The target is a general stress protein with an FMN-binding split barrel domain, from Actinomycetes.

Target sequence: MDKHTTPAEHAANLDDLIKGQRFVMFTTRDADGALTSRPMTIAEREESVFRFITQGDNDVSTQSDGQQVNLSLMDGSAYVSMSGTGRVERDTAKKRELWNRIQEAYAGDAEDPANVILEVNVNTAEYWDGGSQVATLIGLAKAAVTGERPDQGEHGTVQL

Starting minibinder sequence: SEEGLTPEEKKILRALRHFGKNPINPSGLTEEQAREASALEFAIFLQLRVLGGEVDDEEATEKAQEYSKKSGEEYTVDDLLALVDDKLDS

Predicted complex (target, then binder):
Amino acid sequence: MDKHTTPAEHAANLDDLIKGQRFVMFTTRDADGALTSRPMTIAEREESVFRFITQGDNDVSTQSDGQQVNLSLMDGSAYVSMSGTGRVERDTAKKRELWNRIQEAYAGDAEDPANVILEVNVNTAEYWDGGSQVATLIGLAKAAVTGERPDQGEHGTVQL
Amino acid sequence: SEEGLTPEEKKILRALRHFGKNPINPSGLTEEQAREASALEFAIFLQLRVLGGEVDDEEATEKAQEYSKKSGEEYTVDDLLALVDDKLDS
Repeated sequence: MDKHTTPAEHAANLDDLIKGQRFVMFTTRDADGALTSRPMTIAEREESVFRFITQGDNDVSTQSDGQQVNLSLMDGSAYVSMSGTGRVERDTAKKRELWNRIQEAYAGDAEDPANVILEVNVNTAEYWDGGSQVATLIGLAKAAVTGERPDQGEHGTVQL
Repeated sequence: SEEGLTPEEKKILRALRHFGKNPINPSGLTEEQAREASALEFAIFLQLRVLGGEVDDEEATEKAQEYSKKSGEEYTVDDLLALVDDKLDS
């Protein structure tokens, strides 16, 4: 067996760490330049796109629209950091597709124009599996960039 | 309306609303404050997953032990959940 982790294997490892996760820490930059983080529920993930339901006038939405944001999650010693661009989506059809009883309790009526979908198109991800696996993935749909274990001082870049 | 939600689901929503209005701000922190902010972030994740039924008591203990090793600080599950509860009750 090849001892090197392939780009496809890194993408699969990342998916395994993300699969089943319902929450991320969502980090934005406020008007003062400070980074702030809050937990948010993943309403949907489609490849490199993560969707969240929120209200258009709250801080996370206003600070994300057209802006770079970060999504992170932890699982014991495992860690994932994803960077991407946020976009506020107001399409009513998409809101109806994602709405359920929990989201109605959180945000009210799907058709209320105050409710938006916050989309994050992730283009860079870095994961740490709690052991020796560390990788940076750039252009998640197209390529993976890898690093070797930090204690080995080695970083590998893998393109898909 | 929260009608029809379990107590766990209601606590999840309370946490999401609370930290949405009071986000964690790591800017300008001392090293100790940064460690405290990191522990709070992990504790939020742990509590949400426990409340969501995705992590049972044994798994929660294992995850707290793994985080303790990574962070270099000793945290029990009770320590971590208390960090979150203290914020929610303030």

All structures and binding effects described here are computed predictions, not measurements.

## Variant 1: binder Arg17

Q: Arg17, in helix 1, rests against target Tyr106 and hydrogen-bonds to the target backbone at Ala105 and Tyr106. Is glycine in place of Arg17 beneficial, detrimental or neutral?

A: Strongly detrimental, by prediction. No reliable binding pose emerges, probably because glycine gives up those bonds and loosens the helix.

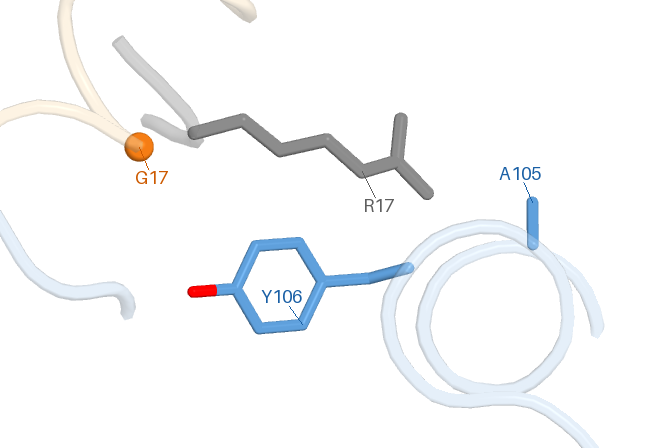
Glycine (orange) in place of Arg17 (gray), overlaid on the earlier pose, with target Ala105 and Tyr106 (blue). Here and below, any dashes link polar atoms that lie close in one sampled model; a bond that most other predictions lack is treated as absent in the text.

## Variant 2: binder Glu54

Q: Glu54, in a loop, lies against target Arg22 and forms a salt bridge with it. Is aspartate in its place deleterious?

A: No, it is predicted to be neutral and is not kept. The shorter acid retains the salt bridge, which may suffice.

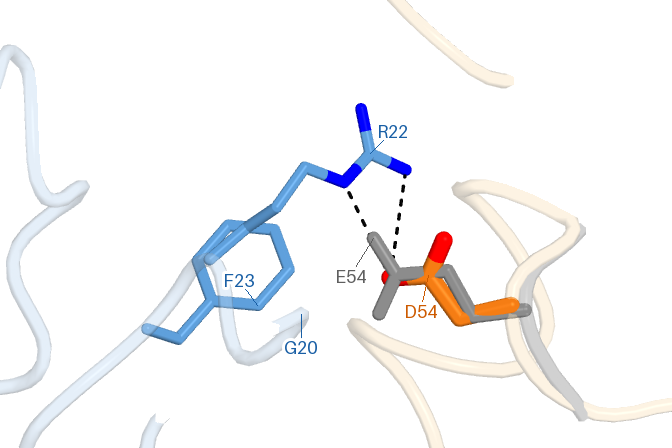
Aspartate in place of Glu54, with target Arg22 and Phe23.

## Variant 3: binder Phe45

Q: Phe45, in helix 2, nestles among target Phe23, Val24, Met25 and Leu73. What is your call on histidine in its place: keep, cut or indifferent?

A: Cut; predicted binding worsens sharply. The binder's placement becomes uncertain, suggesting that a polar ring suits this greasy patch poorly.

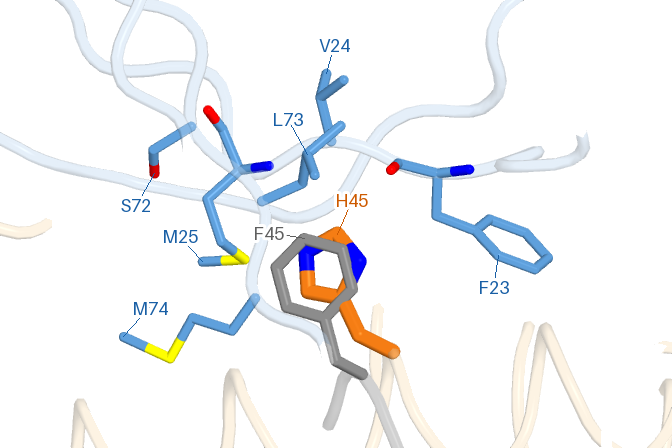
Histidine in place of Phe45, overlaid on the earlier pose, with target Phe23, Val24, Met25 and Leu73.

## Variant 4: binder Gly20

Q: Gly20, in helix 1, only grazes target Arg38. Is serine in its place favourable or unfavourable?

A: Favourable in the model, and this becomes the running best. Serine brushes target Arg38, Asn58 and Tyr106. Such light contacts explain little, though replacing glycine may steady the helix.

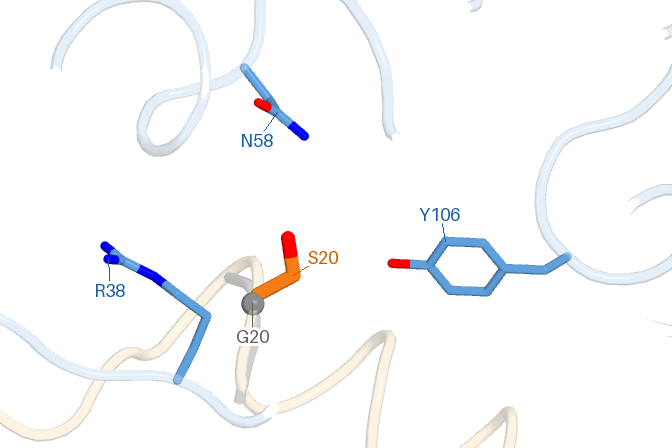
Serine in place of Gly20, with target Arg38, Asn58 and Tyr106.

## Variant 5: binder Leu5

Q: Leu5, in the loop before helix 1, leans on target Ala105. With histidine in its place, does binding drop?

A: Yes, predicted binding drops steeply, leaving no dependable pose. The alanine's methyl group probably needs a nonpolar partner.

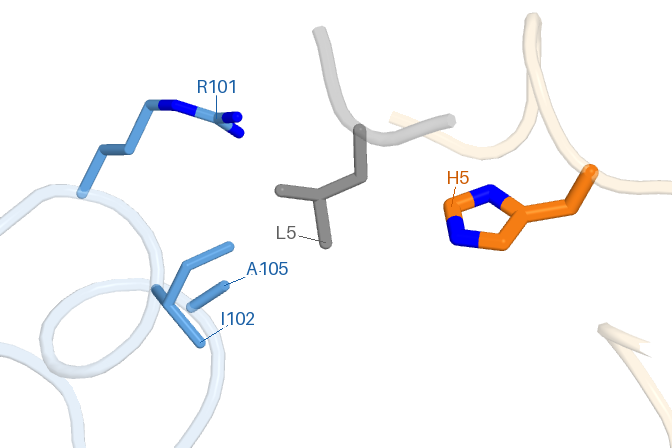
Histidine in place of Leu5, overlaid on the earlier pose, with target Arg101, Ile102 and Ala105.

## Variant 6: binder Glu9

Q: Glu9, in helix 1, forms a salt bridge with target Arg101 and touches Ile102. Does asparagine in its place improve binding, or is it a liability?

A: It's a large predicted liability. Shorter and uncharged, asparagine makes no lasting target contact. Binder Arg17 also loses its hydrogen bonds to the target backbone, so the glutamate may anchor this whole stretch.

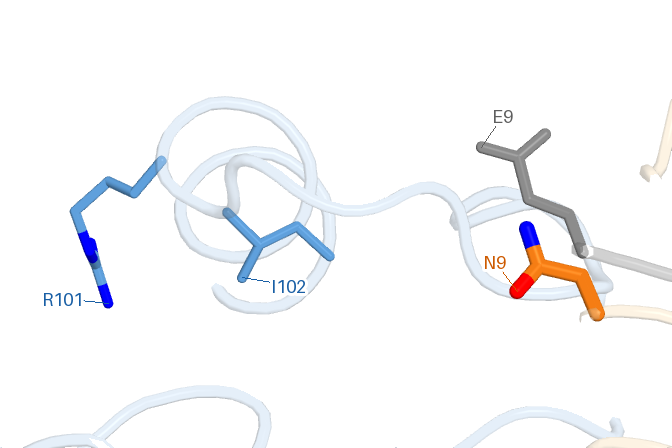
Asparagine in place of Glu9, with target Arg101 and Ile102.

## Variant 7: binder Leu13

Q: Leu13, in helix 1, sits against target Ala105 and Tyr106. Which label fits phenylalanine in its place: beneficial, detrimental or neutral?

A: Detrimental, by a wide computed margin. The ring keeps target Tyr106 but trades Ala105 for Ile102, which binder Glu9 no longer touches. Its bulk may crowd a close fit.

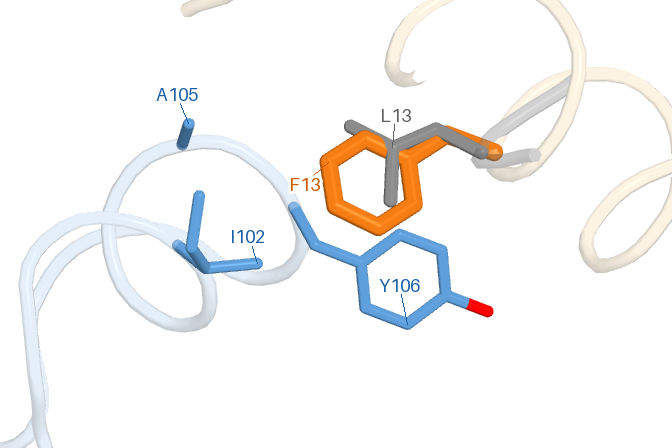
Phenylalanine in place of Leu13, with target Ile102, Ala105 and Tyr106.

## Variant 8: binder Ile24

Q: Ile24, in a loop, hydrogen-bonds backbone to backbone with Ser37 on a target strand. Is leucine in its place deleterious?

A: Yes, it is predicted to be severely so. The hydrogen bond survives, so the contacts don't explain the loss. Isoleucine's branch near the backbone may favour an extended, strand-like shape.

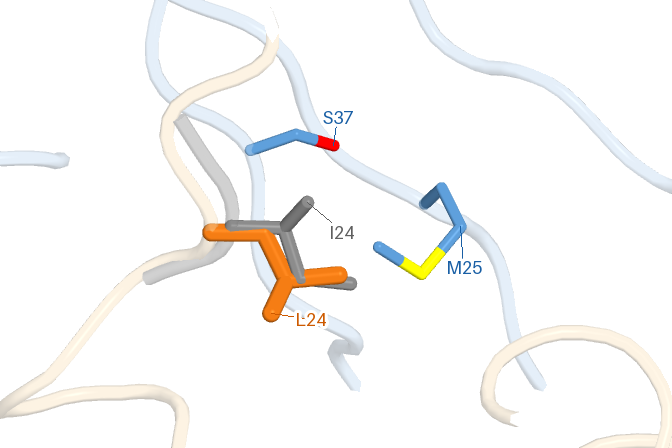
Leucine in place of Ile24, with target Met25 and Ser37.

## Variant 9: binder Ile24

Q: The running best still pairs Ile24 with the backbone of target Ser37. Make a call on tryptophan in its place: keep, cut or indifferent?

A: Cut; modelled binding is far worse, with no trustworthy pose. Like leucine, tryptophan lacks that early branch, and it may also be too large.

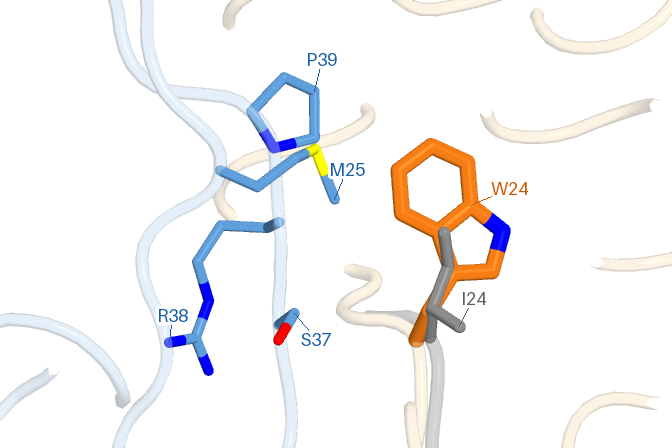
Tryptophan in place of Ile24, with target Met25, Ser37, Arg38 and Pro39.

## Variant 10: binder Leu16

Q: Leu16, in helix 1, presses on target Pro39. Is serine in its place favourable or unfavourable?

A: Very unfavourable, as computed. No convincing complex forms, probably because a small polar side chain cannot cover the proline's nonpolar ring.

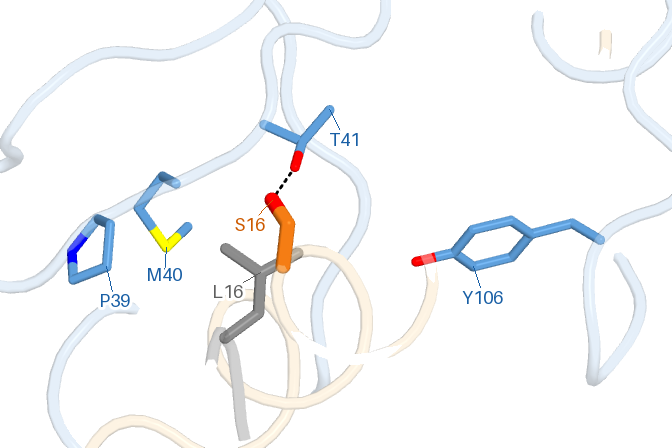
Serine in place of Leu16, overlaid on the earlier pose, with target Pro39 and Tyr106.

## Variant 11: binder Ala15

Q: Ala15, in helix 1, has no consistent contact with the target. With isoleucine in its place, does binding drop?

A: No, predicted binding climbs, and the edit joins Ser20 in the running best. Isoleucine makes no consistent contact either, so the interface offers no explanation. Better packing within the binder is one possibility.

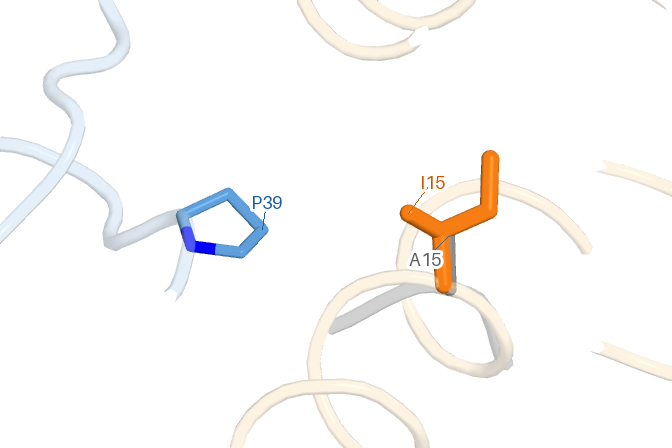
Isoleucine in place of Ala15, with target Pro39.

## Variant 12: binder Lys63

Q: Lys63, in helix 3, forms a salt bridge with target Asp75. Is leucine in its place an improvement or a liability?

A: Neither; the prediction is neutral, and lysine stays. Leucine meets target Gly76 instead, while binder Phe45 loses target Val24 and Met25. This salt bridge appears dispensable.

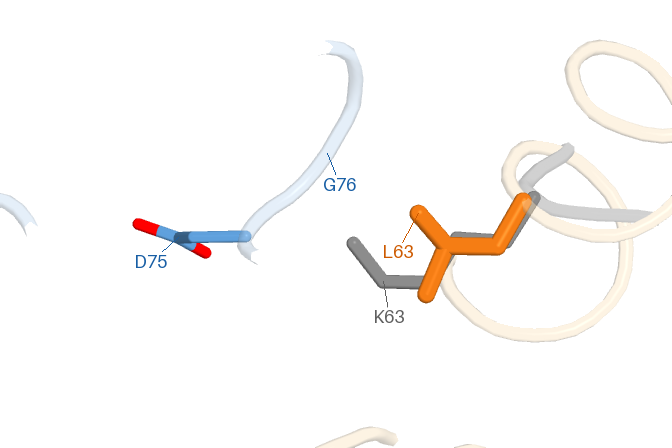
Leucine in place of Lys63, with target Asp75 and Gly76.

## Variant 13: binder Leu16

Q: In the running best, Leu16 touches target Pro39 and Tyr106. Is alanine in its place beneficial, detrimental or neutral?

A: Highly detrimental in the model. Alanine keeps Tyr106 but loses Pro39. Since serine also fares badly, the position seems to need leucine's reach, beyond simply being nonpolar.

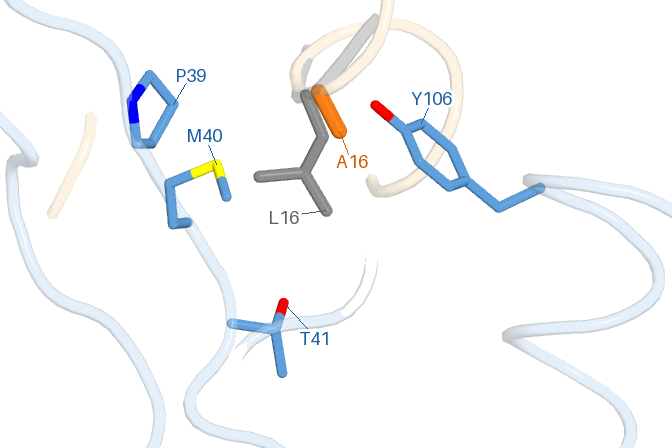
Alanine in place of Leu16, with target Pro39 and Tyr106.

## Variant 14: binder Pro26

Q: Pro26, in a loop, only skims target Leu35 and Thr36. Is leucine in its place deleterious?

A: No, it is predicted to be advantageous and enters the running best. Leucine contacts target Leu35, Ser37 and Leu137, and its backbone hydrogen-bonds to that of Leu35. Proline lacks a backbone NH, so the edit plausibly extends pairing along the target strand while adding nonpolar contact. Elsewhere, binder Glu41 gains a hydrogen bond to target Ser37, though binder Asn25 and Phe45 lose some packing.

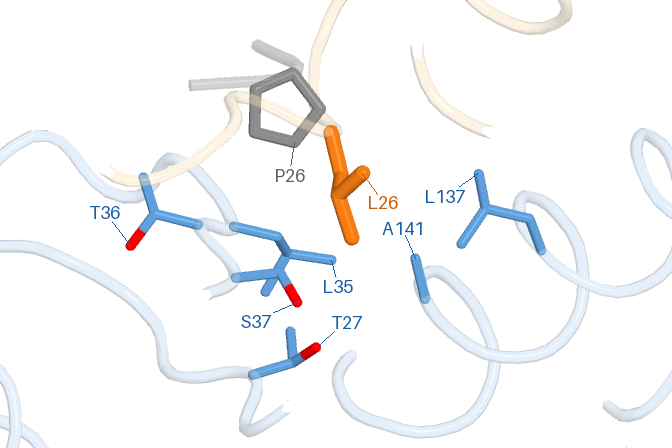
Leucine in place of Pro26, with target Leu35, Thr36, Ser37 and Leu137.

## Variant 15: binder Glu41

Q: Glu41, in helix 2, lies on target Met25 and hydrogen-bonds to Ser37. For glutamine in its place, is it keep, cut or indifferent?

A: Indifferent; computed binding is flat, and glutamate stays. Glutamine touches target Met25 and Met74, perhaps offsetting the lost hydrogen bond.

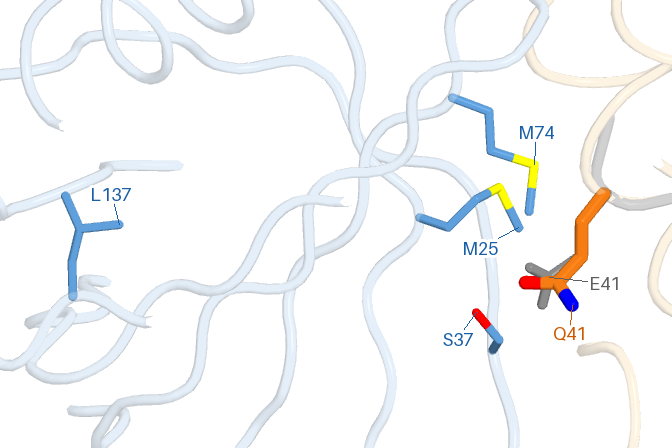
Glutamine in place of Glu41, with target Met25, Ser37 and Met74.

## Variant 16: binder Arg35

Q: Arg35, in helix 2, rests on target Val134. Is leucine in its place favourable or unfavourable?

A: Neither; it looks neutral in the model and is not kept. Leucine meets the same valine, suggesting that this contact needs no charge.

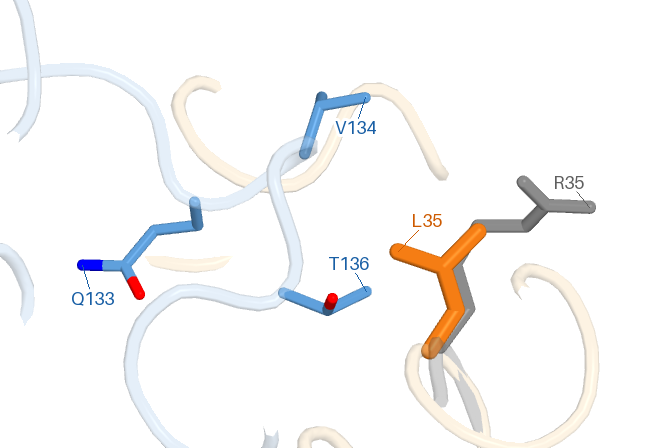
Leucine in place of Arg35, with target Gln133, Val134 and Thr136.

## Variant 17: binder Glu41

Q: Glu41 still contacts target Met25 and Ser37. With tryptophan in its place, does binding drop?

A: No, predicted binding holds steady, and the running best is unchanged. The ring spreads over target Met25, Ser72, Met74 and Tyr79. As with glutamine, added packing may only balance the missing bond to Ser37.

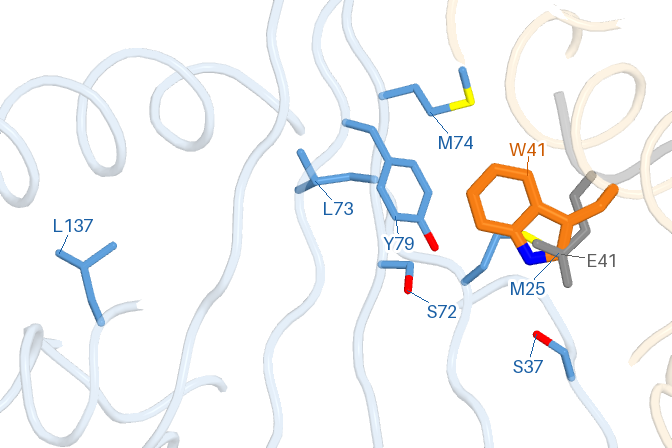
Tryptophan in place of Glu41, with target Met25, Ser72, Met74 and Tyr79.

## Variant 18: binder Glu54

Q: Glu54 retains its salt bridge with target Arg22. Does isoleucine in its place improve binding, or is it a liability?

A: Neither; the expected effect is neutral, and glutamate stays. Isoleucine lies against target Arg22 and Phe23, so nonpolar contact can apparently stand in for the charge pair.

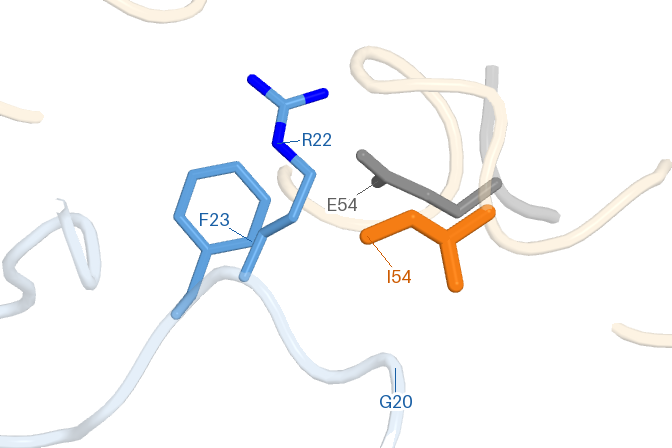
Isoleucine in place of Glu54, with target Arg22 and Phe23.

## The overall best

The best design has isoleucine in place of Ala15, serine in place of Gly20 and leucine in place of Pro26. It is predicted to bind far better than the start, with a confidently modelled interface.

Final sequence: SEEGLTPEEKKILRILRHFSKNPINLSGLTEEQAREASALEFAIFLQLRVLGGEVDDEEATEKAQEYSKKSGEEYTVDDLLALVDDKLDS

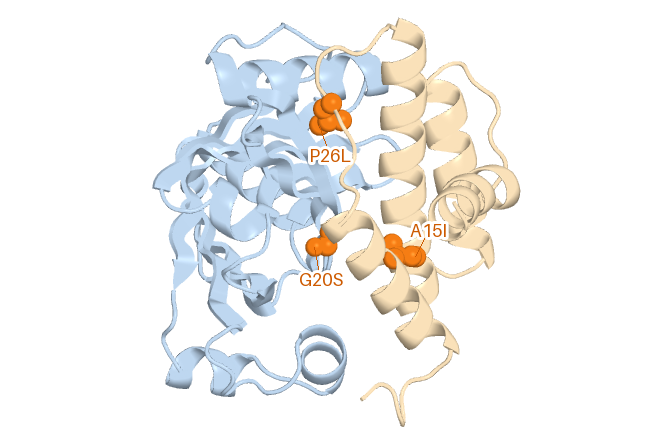
The final complex, with the target pale blue, the binder pale orange and side chains that differ from the start as orange spheres.

## What this target wants

Along binder helix 1 and the loop before it, the predictions favour nonpolar Leu5 and Leu13 against target Ala105, acidic Glu9 beside target Arg101, and Arg17 reaching the target backbone at Ala105 and Tyr106. On the target's strands, they favour substantial hydrophobic side chains: binder Leu16 over target Pro39, and binder Phe45 against target Phe23 and Leu73.

The binder loop does best with Ile24 and Leu26 pairing with the backbone of target Ser37 and Leu35. Binder Ile15 and Ser20 help for less evident reasons, while positions 35, 41, 54 and 63 tolerate the replacements tried without predicted gain.

In the binder, the predictions argue against shortening Glu9, Leu16 or Arg17, putting histidine at 5 or 45, enlarging Leu13, or exchanging Ile24, even for something as similar as leucine.